The target is a GNAT family N-acetyltransferase from Bacillota: MNYEIRKVDEQNSKDVLELCVSEGQRGFIESPAECLKDAEEWPEFRPVGLYVDGRLVGFAMYGALLDSGGGRNLWMDRLLIDVRFQRQGYGRRFTELLIERMLSEYGEQPIYLSVYADNIGAIRLYENLGFVFIHEYDSDGEMIFRKSF

The starting binder is a nanobody of 126 residues: QVQLVESGGGLVQPGGSLRLSCAASGFEGVLEEMRAMGWFRQAPGQGLEAVAAISKYGDITYYADSVKGRFTISRDNSKNTLYLQMNSLRAEDTAVYYCAAVRRRVRFIAGYFKYWGQGTLVTVSS

In silico complex, binder last:
């Protein structure tokens, strides 16, 4: 299988906007449209399409945000796989590829993400990839995890 | 277009109370779009410190350890207003207090907030 990560641009934004979140995401997860709007307001964000064998299967957004100490925090802010392509291992595979891409773009530094406490599957996945709960919650009540290198 | 204006600052003696207000404007329902709001303060010679923050519907709040039990944050989305009730004020609470807001989920850290007021001075002094 050929896995690719491509910037969202005029050529693919229409298809990205048609991606559907999973059934468990009833208003708790930002849609691709909301993320693209965020990226307009926050130029630090990098919205990307996720491709398998040339087919768009998902969306992600990552970026570096300033913290209060003057440093930058690198975030995997959003990862979703379209409901039509779920349960095929793409979530794990693209998490690994996004980490590689983020380290290549920003250099080696900690990566942050957040996840609801009841999403046991995602938490287990992130822990297996070396993410550790930092005992902090975001404004939606999601647990904040950090991967150090 | 979003504007935040703080009011209610002033001079108060130690042990006193103040209530800060933050009026949001720009368009109808502006605060209903704000997924998080907060109060930040800056004392002379220091960086911005998160004081308190609140989610869109008030179900999640944050307080700095230095203000827990003394300060209460609240918001009234129908009136487009954020509040900070400050009780048992101490000299170390002296600072310029800023209202801040953002349309997306965030850590409660100043760099994650997009919209800022101009600040209101609180002075706690004998």
């Amino acid at each position: 299988m050929n896995y690719e990560i491509r910037k969202v641009d005029e050529q693919n934004s229409k298809d990205v906007l048609e991606l559907c979140v999973s059934e468990g995401q009833r208003g708790f997860i930002e849609s691709p449209a909301e993320c693209l709007k965020d990226a307009e307001e926050w130029p630090e964000f990098r919205p990307v399409g996720l491709y398998v064998d040339g087919r768009l299967v998902g969306f992600a957004m990552y970026g570096a945000l300033l913290d209060s100490g003057g440093g930058r925090n690198l975030w995997m802010d959003r990862l979703l796989i379209d409901v039509r392509f779920q349960r095929q291992g793409y979530g794990r595979r693209f998490t690994e590829l996004l980490i590689e891409r983020m380290l290549s773009e920003y250099g080696e530094q900690p990566i942050y993400l957040s996840v609801y406490a009841d999403n046991i599957g995602a938490i287990r996945l992130y822990e297996n990839l070396g993410f550790v709960f930092i005992h902090e919650y975001d404004s939606d009540g999601e647990m904040i995890f950090r991967k150090s290198f | 277009q979003v504007q935040l204006v703080e009011s209610g600052g002033g001079l108060v003696q130690p042990g006193g109370s103040l209530r800060l207000s933050c009026a949001a404007s720009g368009f109808e329902g502006v605060l209903e779009e704000m997924r998080a709001m907060g109060w930040f303060r800056q004392a002379p010679g220091q960086g911005l410190e998160a004081v308190a923050a609140i989610s869109k519907y008030g179900d999640i709040t944050y307080y700095a350890d230095s203000v827990k039990g003394r300060f209460t944050i609240s918001r009234d989305n129908s009136k487009n207003t954020l509040y900070l009730q400050m009780n048992s004020l101490r000299a170390e609470d002296t600072a310029v207090y800023y209202c801040a807001a953002v349309r997306r989920r965030v850590r409660f850290i100043a760099g994650y907030f997009k919209y800022w007021g101009q600040g209101t001075l609180v002075t706690v002094s004998s």

The site is rich in acidic side chains. The target presents Asp38 and Glu41 from a helix, Asp67 and Asp77 from strands, and Glu30, Glu136, Asp138, Asp140 and Glu142 from loops. Its Trp42, Phe45, Leu65, Trp75 and Ile144 add nonpolar surface. The nanobody meets this site mainly through CDR3, joined by Arg35 of CDR1 and Ile60 of CDR2. Numbering is sequential along each chain and follows no antibody scheme.

None of these nanobodies has been made or assayed, so every structure and binding effect is a prediction. Each variant is built on the best design so far, the incumbent, and compared with it.

## Variant 1: I60F

The edit I60F, in CDR2, is predicted to boost binding. Ile60 rests against the target's Asp140 alone, whereas Phe60 covers the loop from Ser139 to Gly141. A broad ring plausibly suits this stretch, where glycine leaves the backbone accessible. Elsewhere, the binder's Tyr112 leaves target Trp75 and hydrogen-bonds to the backbone of Leu66. The variant becomes the incumbent.

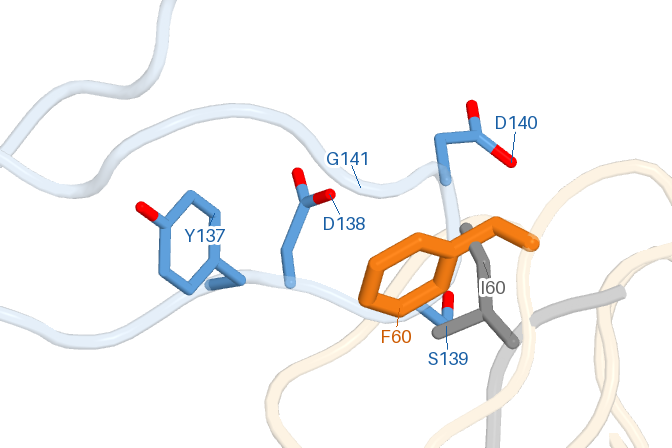
I60F beside target residues Tyr137 to Gly141, with the old side chain in gray, the new one in orange and the target's residues in blue. These views use one predicted model apiece and draw its polar contacts as dashes; some don't hold up in repeat predictions, and the text doesn't count them.

## Variant 2: F108K

The calculation strongly disfavors F108K, in CDR3. Phe108 lies against the target's Asp138 and Ser139; lysine gives up that packing for a salt bridge with Glu136. The pose shifts, and the binder's Arg107 trades target Glu136 for Asp77. Even on an acidic surface, an added positive charge may simply take a neighbor's partner. Phe108 stays.

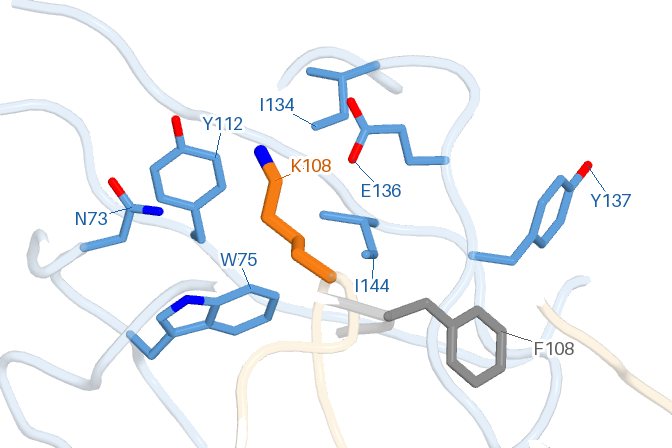
F108K, with target residues including Trp75, Glu136 and Tyr137.

## Variant 3: L31F

For L31F, in CDR1, the predicted effect is neutral. Neither leucine nor phenylalanine makes a lasting contact with the target, so the larger side chain probably has nothing to engage. The edit is not carried forward.

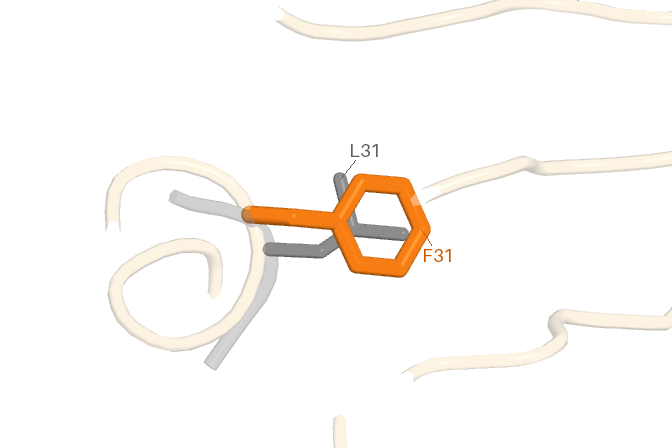
L31F, with no target residue near enough to be drawn.

## Variant 4: K114I

K114I is predicted to diminish binding sharply. At this CDR3 position both side chains lean on the target's Trp42, while the binder's Arg35 loses its packing against target Asp140 in the variant. Removing a positive charge near an acidic surface may cost something, but the contacts do not explain so large an effect. Lys114 is retained.

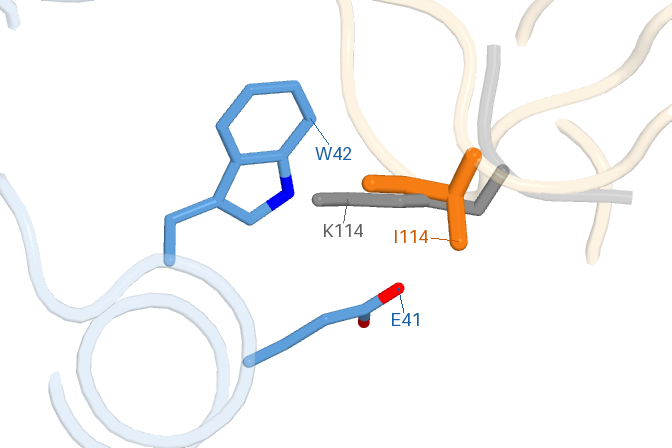
K114I next to the target's Glu41 and Trp42.

## Variant 5: R103P

The predicted effect of R103P is strongly negative. Arg103, in CDR3, only grazes the target's Glu41, yet with proline the nanobody cannot be placed reliably on the target. Proline restricts the backbone and removes its amide hydrogen, so it may distort the loop just ahead of the binder's Arg104 and Arg105. The incumbent stands.

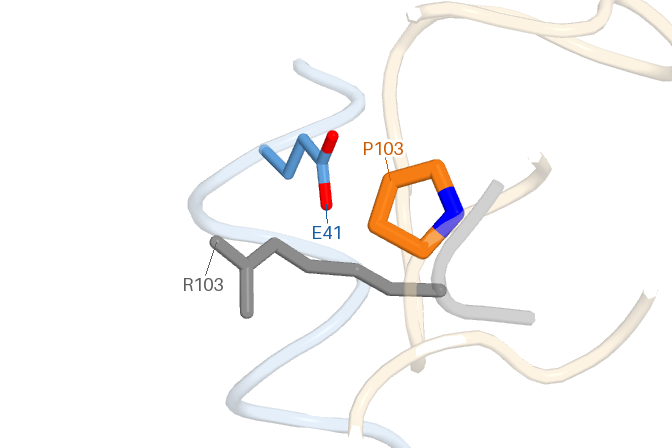
R103P near the target's Glu41, with the variant laid onto the earlier design's pose.

## Variant 6: E33D

E33D leaves predicted binding essentially unchanged. Glu33, in CDR1, brushes the target's Lys37, and the shorter aspartate keeps the charge but has no consistent partner. That marginal contact apparently contributes little. Glu33 remains.

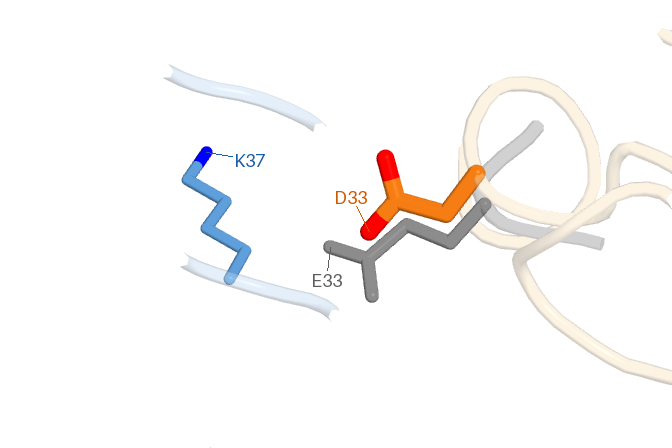
E33D near the target's Lys37.

## Variant 7: R35Y

R35Y is heavily disfavored by the calculation. From CDR1, Arg35 forms salt bridges with the target's Glu30 and Asp140 and also lies against the latter. The tyrosine variant yields no dependable pose, so its contacts cannot be read. A rigid, neutral ring presumably cannot replace a flexible cation between these carboxylates, and the edit is dropped.

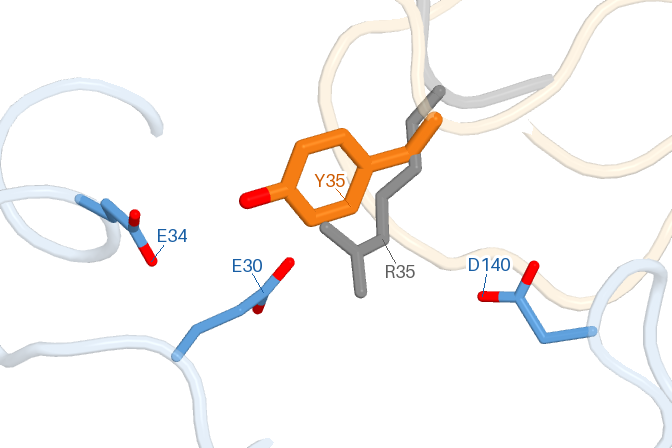
R35Y with the target's Glu30, Glu34 and Asp140.

## Variant 8: K114R

K114R has a large negative effect on predicted binding. Arginine keeps the contact with target Trp42 and adds a salt bridge to Glu44. Elsewhere in CDR3, however, Ile109 parts from target Ser68, and the binder's Tyr112 loses its hydrogen bond to target Leu66. The new pairing may pull the loop out of position. Since both isoleucine and arginine fare poorly, neither packing nor charge alone seems enough here, and lysine stays.

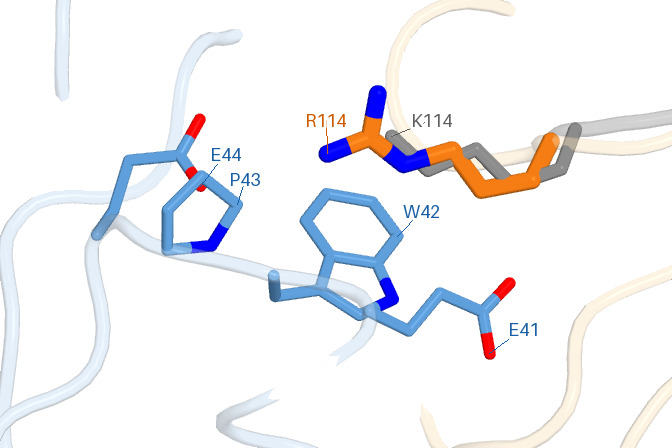
K114R alongside target residues Glu41 to Glu44.

## Variant 9: Y112V

Y112V, in CDR3, is predicted to diminish binding. The binder's Tyr112 touches the target's Trp42, Leu65 and Leu66 and hydrogen-bonds to the Leu66 backbone. Valine keeps those neighbors and adds Asp67, but its side chain cannot make the hydrogen bond. The binder's Ile109 also loses touch with target Ser68. Packing seems an inadequate substitute for the polar link, and the incumbent holds.

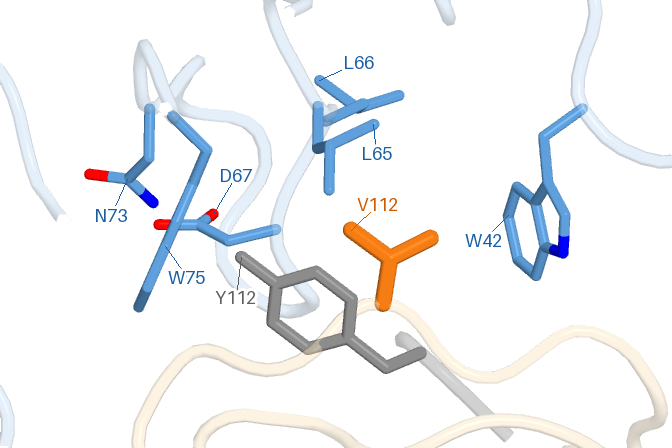
Y112V among target residues including Trp42, Leu65, Leu66 and Asp67.

## Variant 10: Y112R

The calculation disfavors Y112R by a wide margin. Tyrosine has a defined seat by the target's Trp42, Leu65 and Leu66, whereas the arginine variant gives no trustworthy arrangement of the complex. Arginine can donate hydrogen bonds, but its length and charge may be ill suited to this largely nonpolar patch. The edit is set aside.

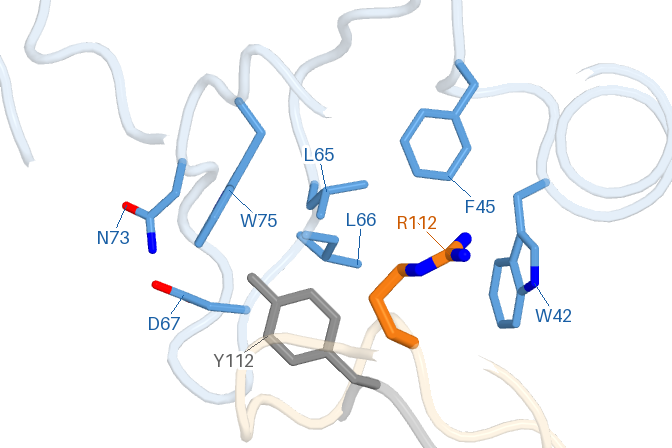
Y112R with target residues including Trp42, Phe45, Leu65 and Leu66.

## Variant 11: Y112Q

The predicted effect of Y112Q is positive. Glutamine gives up the ring's packing but preserves the hydrogen bond to the backbone of target Leu66, and the binder's Arg107 gains a salt bridge with target Asp67. Taken with valine and arginine, this suggests that the position prefers an uncharged hydrogen-bonding group and can do without aromatic bulk. The incumbent is now I60F+Y112Q.

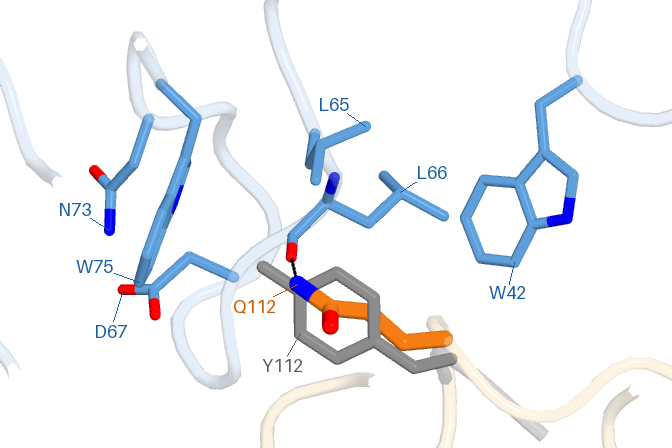
Y112Q with target residues including Leu65, Leu66, Asp67 and Trp75.

## Variant 12: R35K

R35K is disfavored by the calculation. Arg35 lies against the target's Asp140 and pairs with its charge, while lysine turns to target Glu34 instead. The bridge from binder Arg107 to target Asp67 also disappears. As tyrosine fares poorly too, the position probably depends on the reach and shape of arginine's guanidinium group to hold Asp140. Arg35 is kept.

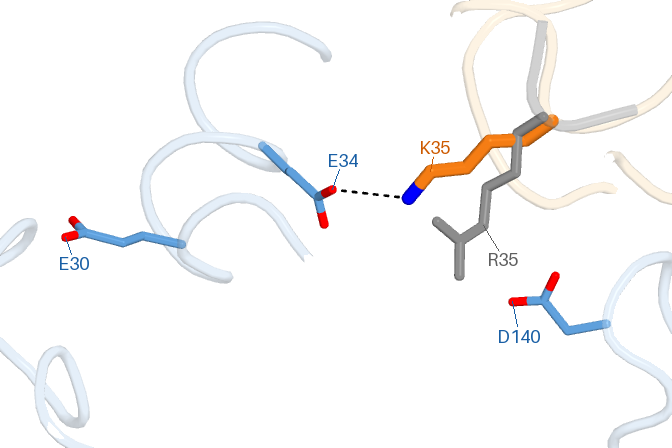
R35K near the target's Glu30, Glu34 and Asp140.

## Variant 13: R107W

R107W, in CDR3, is predicted to diminish binding greatly. Arg107 combines salt bridges to the target's Asp67 and Glu136 with packing against Trp75 and Ile144. Tryptophan retains the packing, extends it to Ile134 and the target's own Tyr112, and hydrogen-bonds to Glu136, but it forms no salt bridge. The wider contact apparently cannot repay the lost charge pairing, so Arg107 remains.

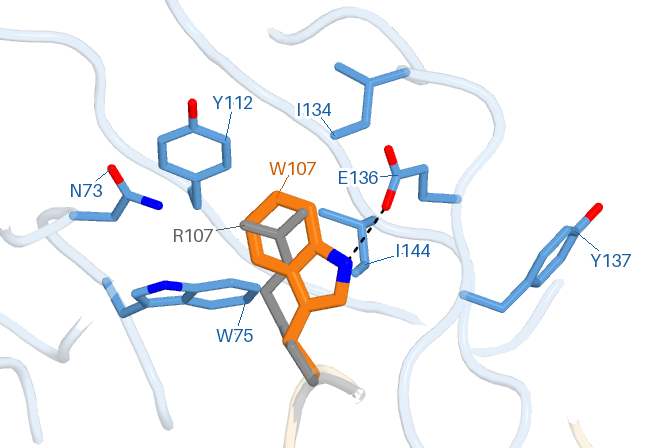
R107W among target residues including Trp75, Tyr112, Ile134, Glu136 and Ile144.

## Variant 14: F60I

F60I, which restores the starting residue, has a negative predicted effect. Isoleucine reaches the target's Asp140 and Gly141 but misses Ser139, which phenylalanine covers. A new salt bridge from binder Arg103 to target Glu41 does not rescue the variant. The reversal supports the value of the ring, now with Gln112 present in the binder, and Phe60 stays.

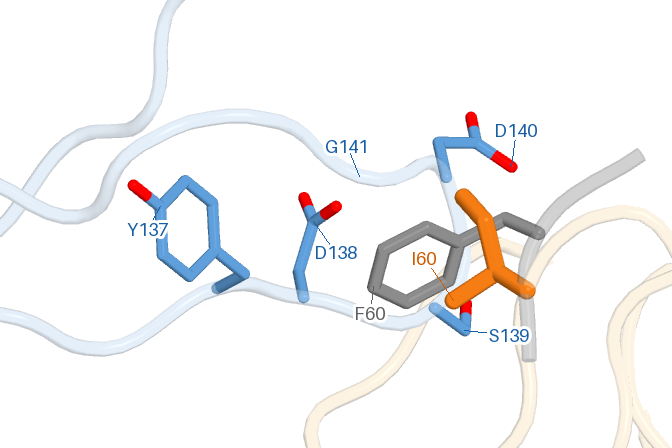
F60I beside target residues Tyr137 to Gly141.

## Variant 15: R104Y

The calculation strongly disfavors R104Y. In CDR3, Arg104 nestles against the target's Asp38, Trp42 and Phe45 and forms salt bridges with Asp38 and Asp77. Tyrosine occupies the same pocket and hydrogen-bonds to Asp77, but offers neither carboxylate a countercharge. As at binder position 107, the likely lesson is that an aromatic ring reproduces only the packing role of arginine. The incumbent is unchanged.

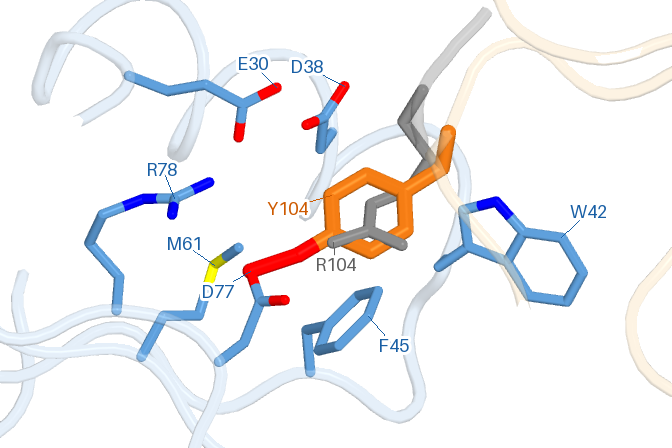
R104Y with target residues including Asp38, Trp42, Phe45 and Asp77.

## Variant 16: R105N

R105N, also in CDR3, is expected to diminish binding. Arg105 pairs with the target's Glu30, Asp77, Asp138 and Glu142 and hydrogen-bonds to Ser114 and the Asp77 backbone, although it sits near the like charge of Arg78. Asparagine instead hydrogen-bonds to the target's Arg78, Asp138 and Glu142. These bonds may soften the loss, but so acidic a cluster appears to prefer a cation. Arg105 is retained.

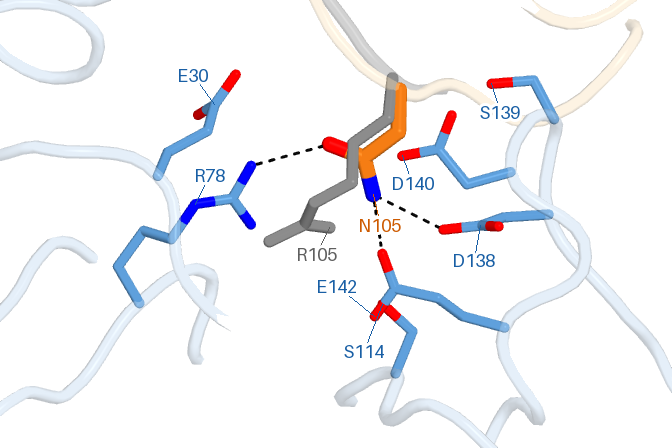
R105N with target residues including Glu30, Arg78, Asp138 and Glu142.

## Variant 17: F108I

F108I is favored by the calculation. Isoleucine rests on the target's Asp138 and Ser139, just as phenylalanine does. Elsewhere, binder Arg107 loses contact with target Ile144, and binder Tyr115 loses its hydrogen bond to target Glu41, so the contacts do not account for the gain. A compact nonpolar side chain may fit more easily while preserving the packing that lysine abandons. The edit joins the incumbent.

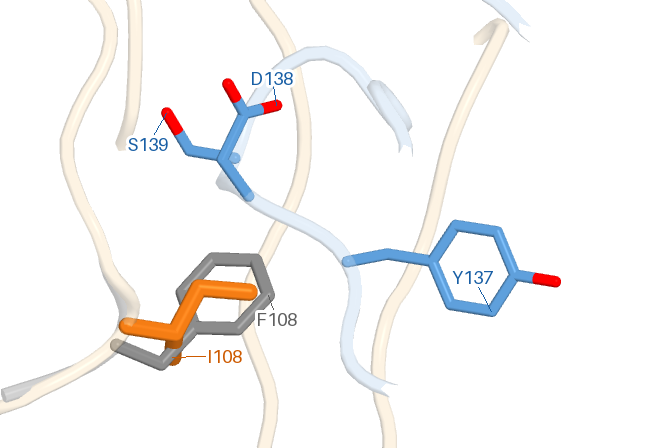
F108I beside the target's Tyr137, Asp138 and Ser139.

## The resulting design

The best design overall is I60F+F108I+Y112Q. The calculation strongly favors it over the starting nanobody, and its interface is modelled with confidence.

Its sequence is: QVQLVESGGGLVQPGGSLRLSCAASGFEGVLEEMRAMGWFRQAPGQGLEAVAAISKYGDFTYYADSVKGRFTISRDNSKNTLYLQMNSLRAEDTAVYYCAAVRRRVRIIAGQFKYWGQGTLVTVSS

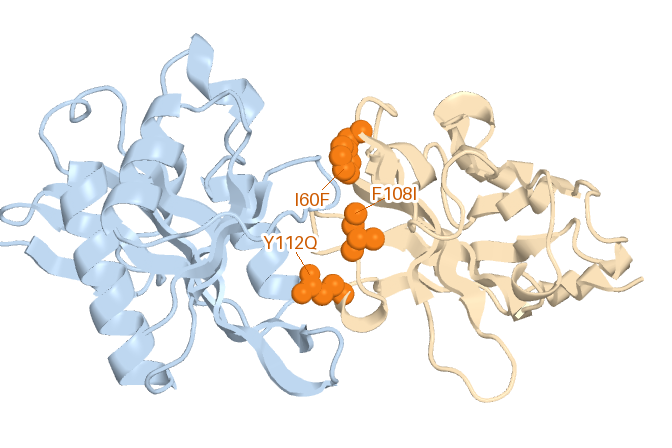
The whole final complex, with the target in pale blue, the binder in pale orange and the side chains of I60F+F108I+Y112Q as orange spheres.

## What this target wants from a binder

The predictions favor arginines placed against particular target carboxylates. The binder's Arg35 holds Asp140, its Arg104 pairs with Asp38 and Asp77, its Arg105 sits among Glu30, Asp77, Asp138 and Glu142, and its Arg107 meets Glu136. Every replacement tried at these positions is disfavored, including lysine at 35.

Around this charged core, the predictions favor an aromatic ring at binder position 60 to cover the target loop from Tyr137 to Gly141, and a compact nonpolar side chain at 108 against target Asp138 and Ser139. They also favor a neutral hydrogen-bond donor at binder position 112 for the backbone of target Leu66, and lysine at 114 beside target Trp42. The edits tried at binder positions 31 and 33 make no appreciable difference.

The predictions argue against trading the interface arginines for aromatic rings, placing proline at binder position 103, or adding positive charge at 108 or 112 merely because the target is acidic. A new salt bridge or a broader contact should always be weighed against the interactions it displaces.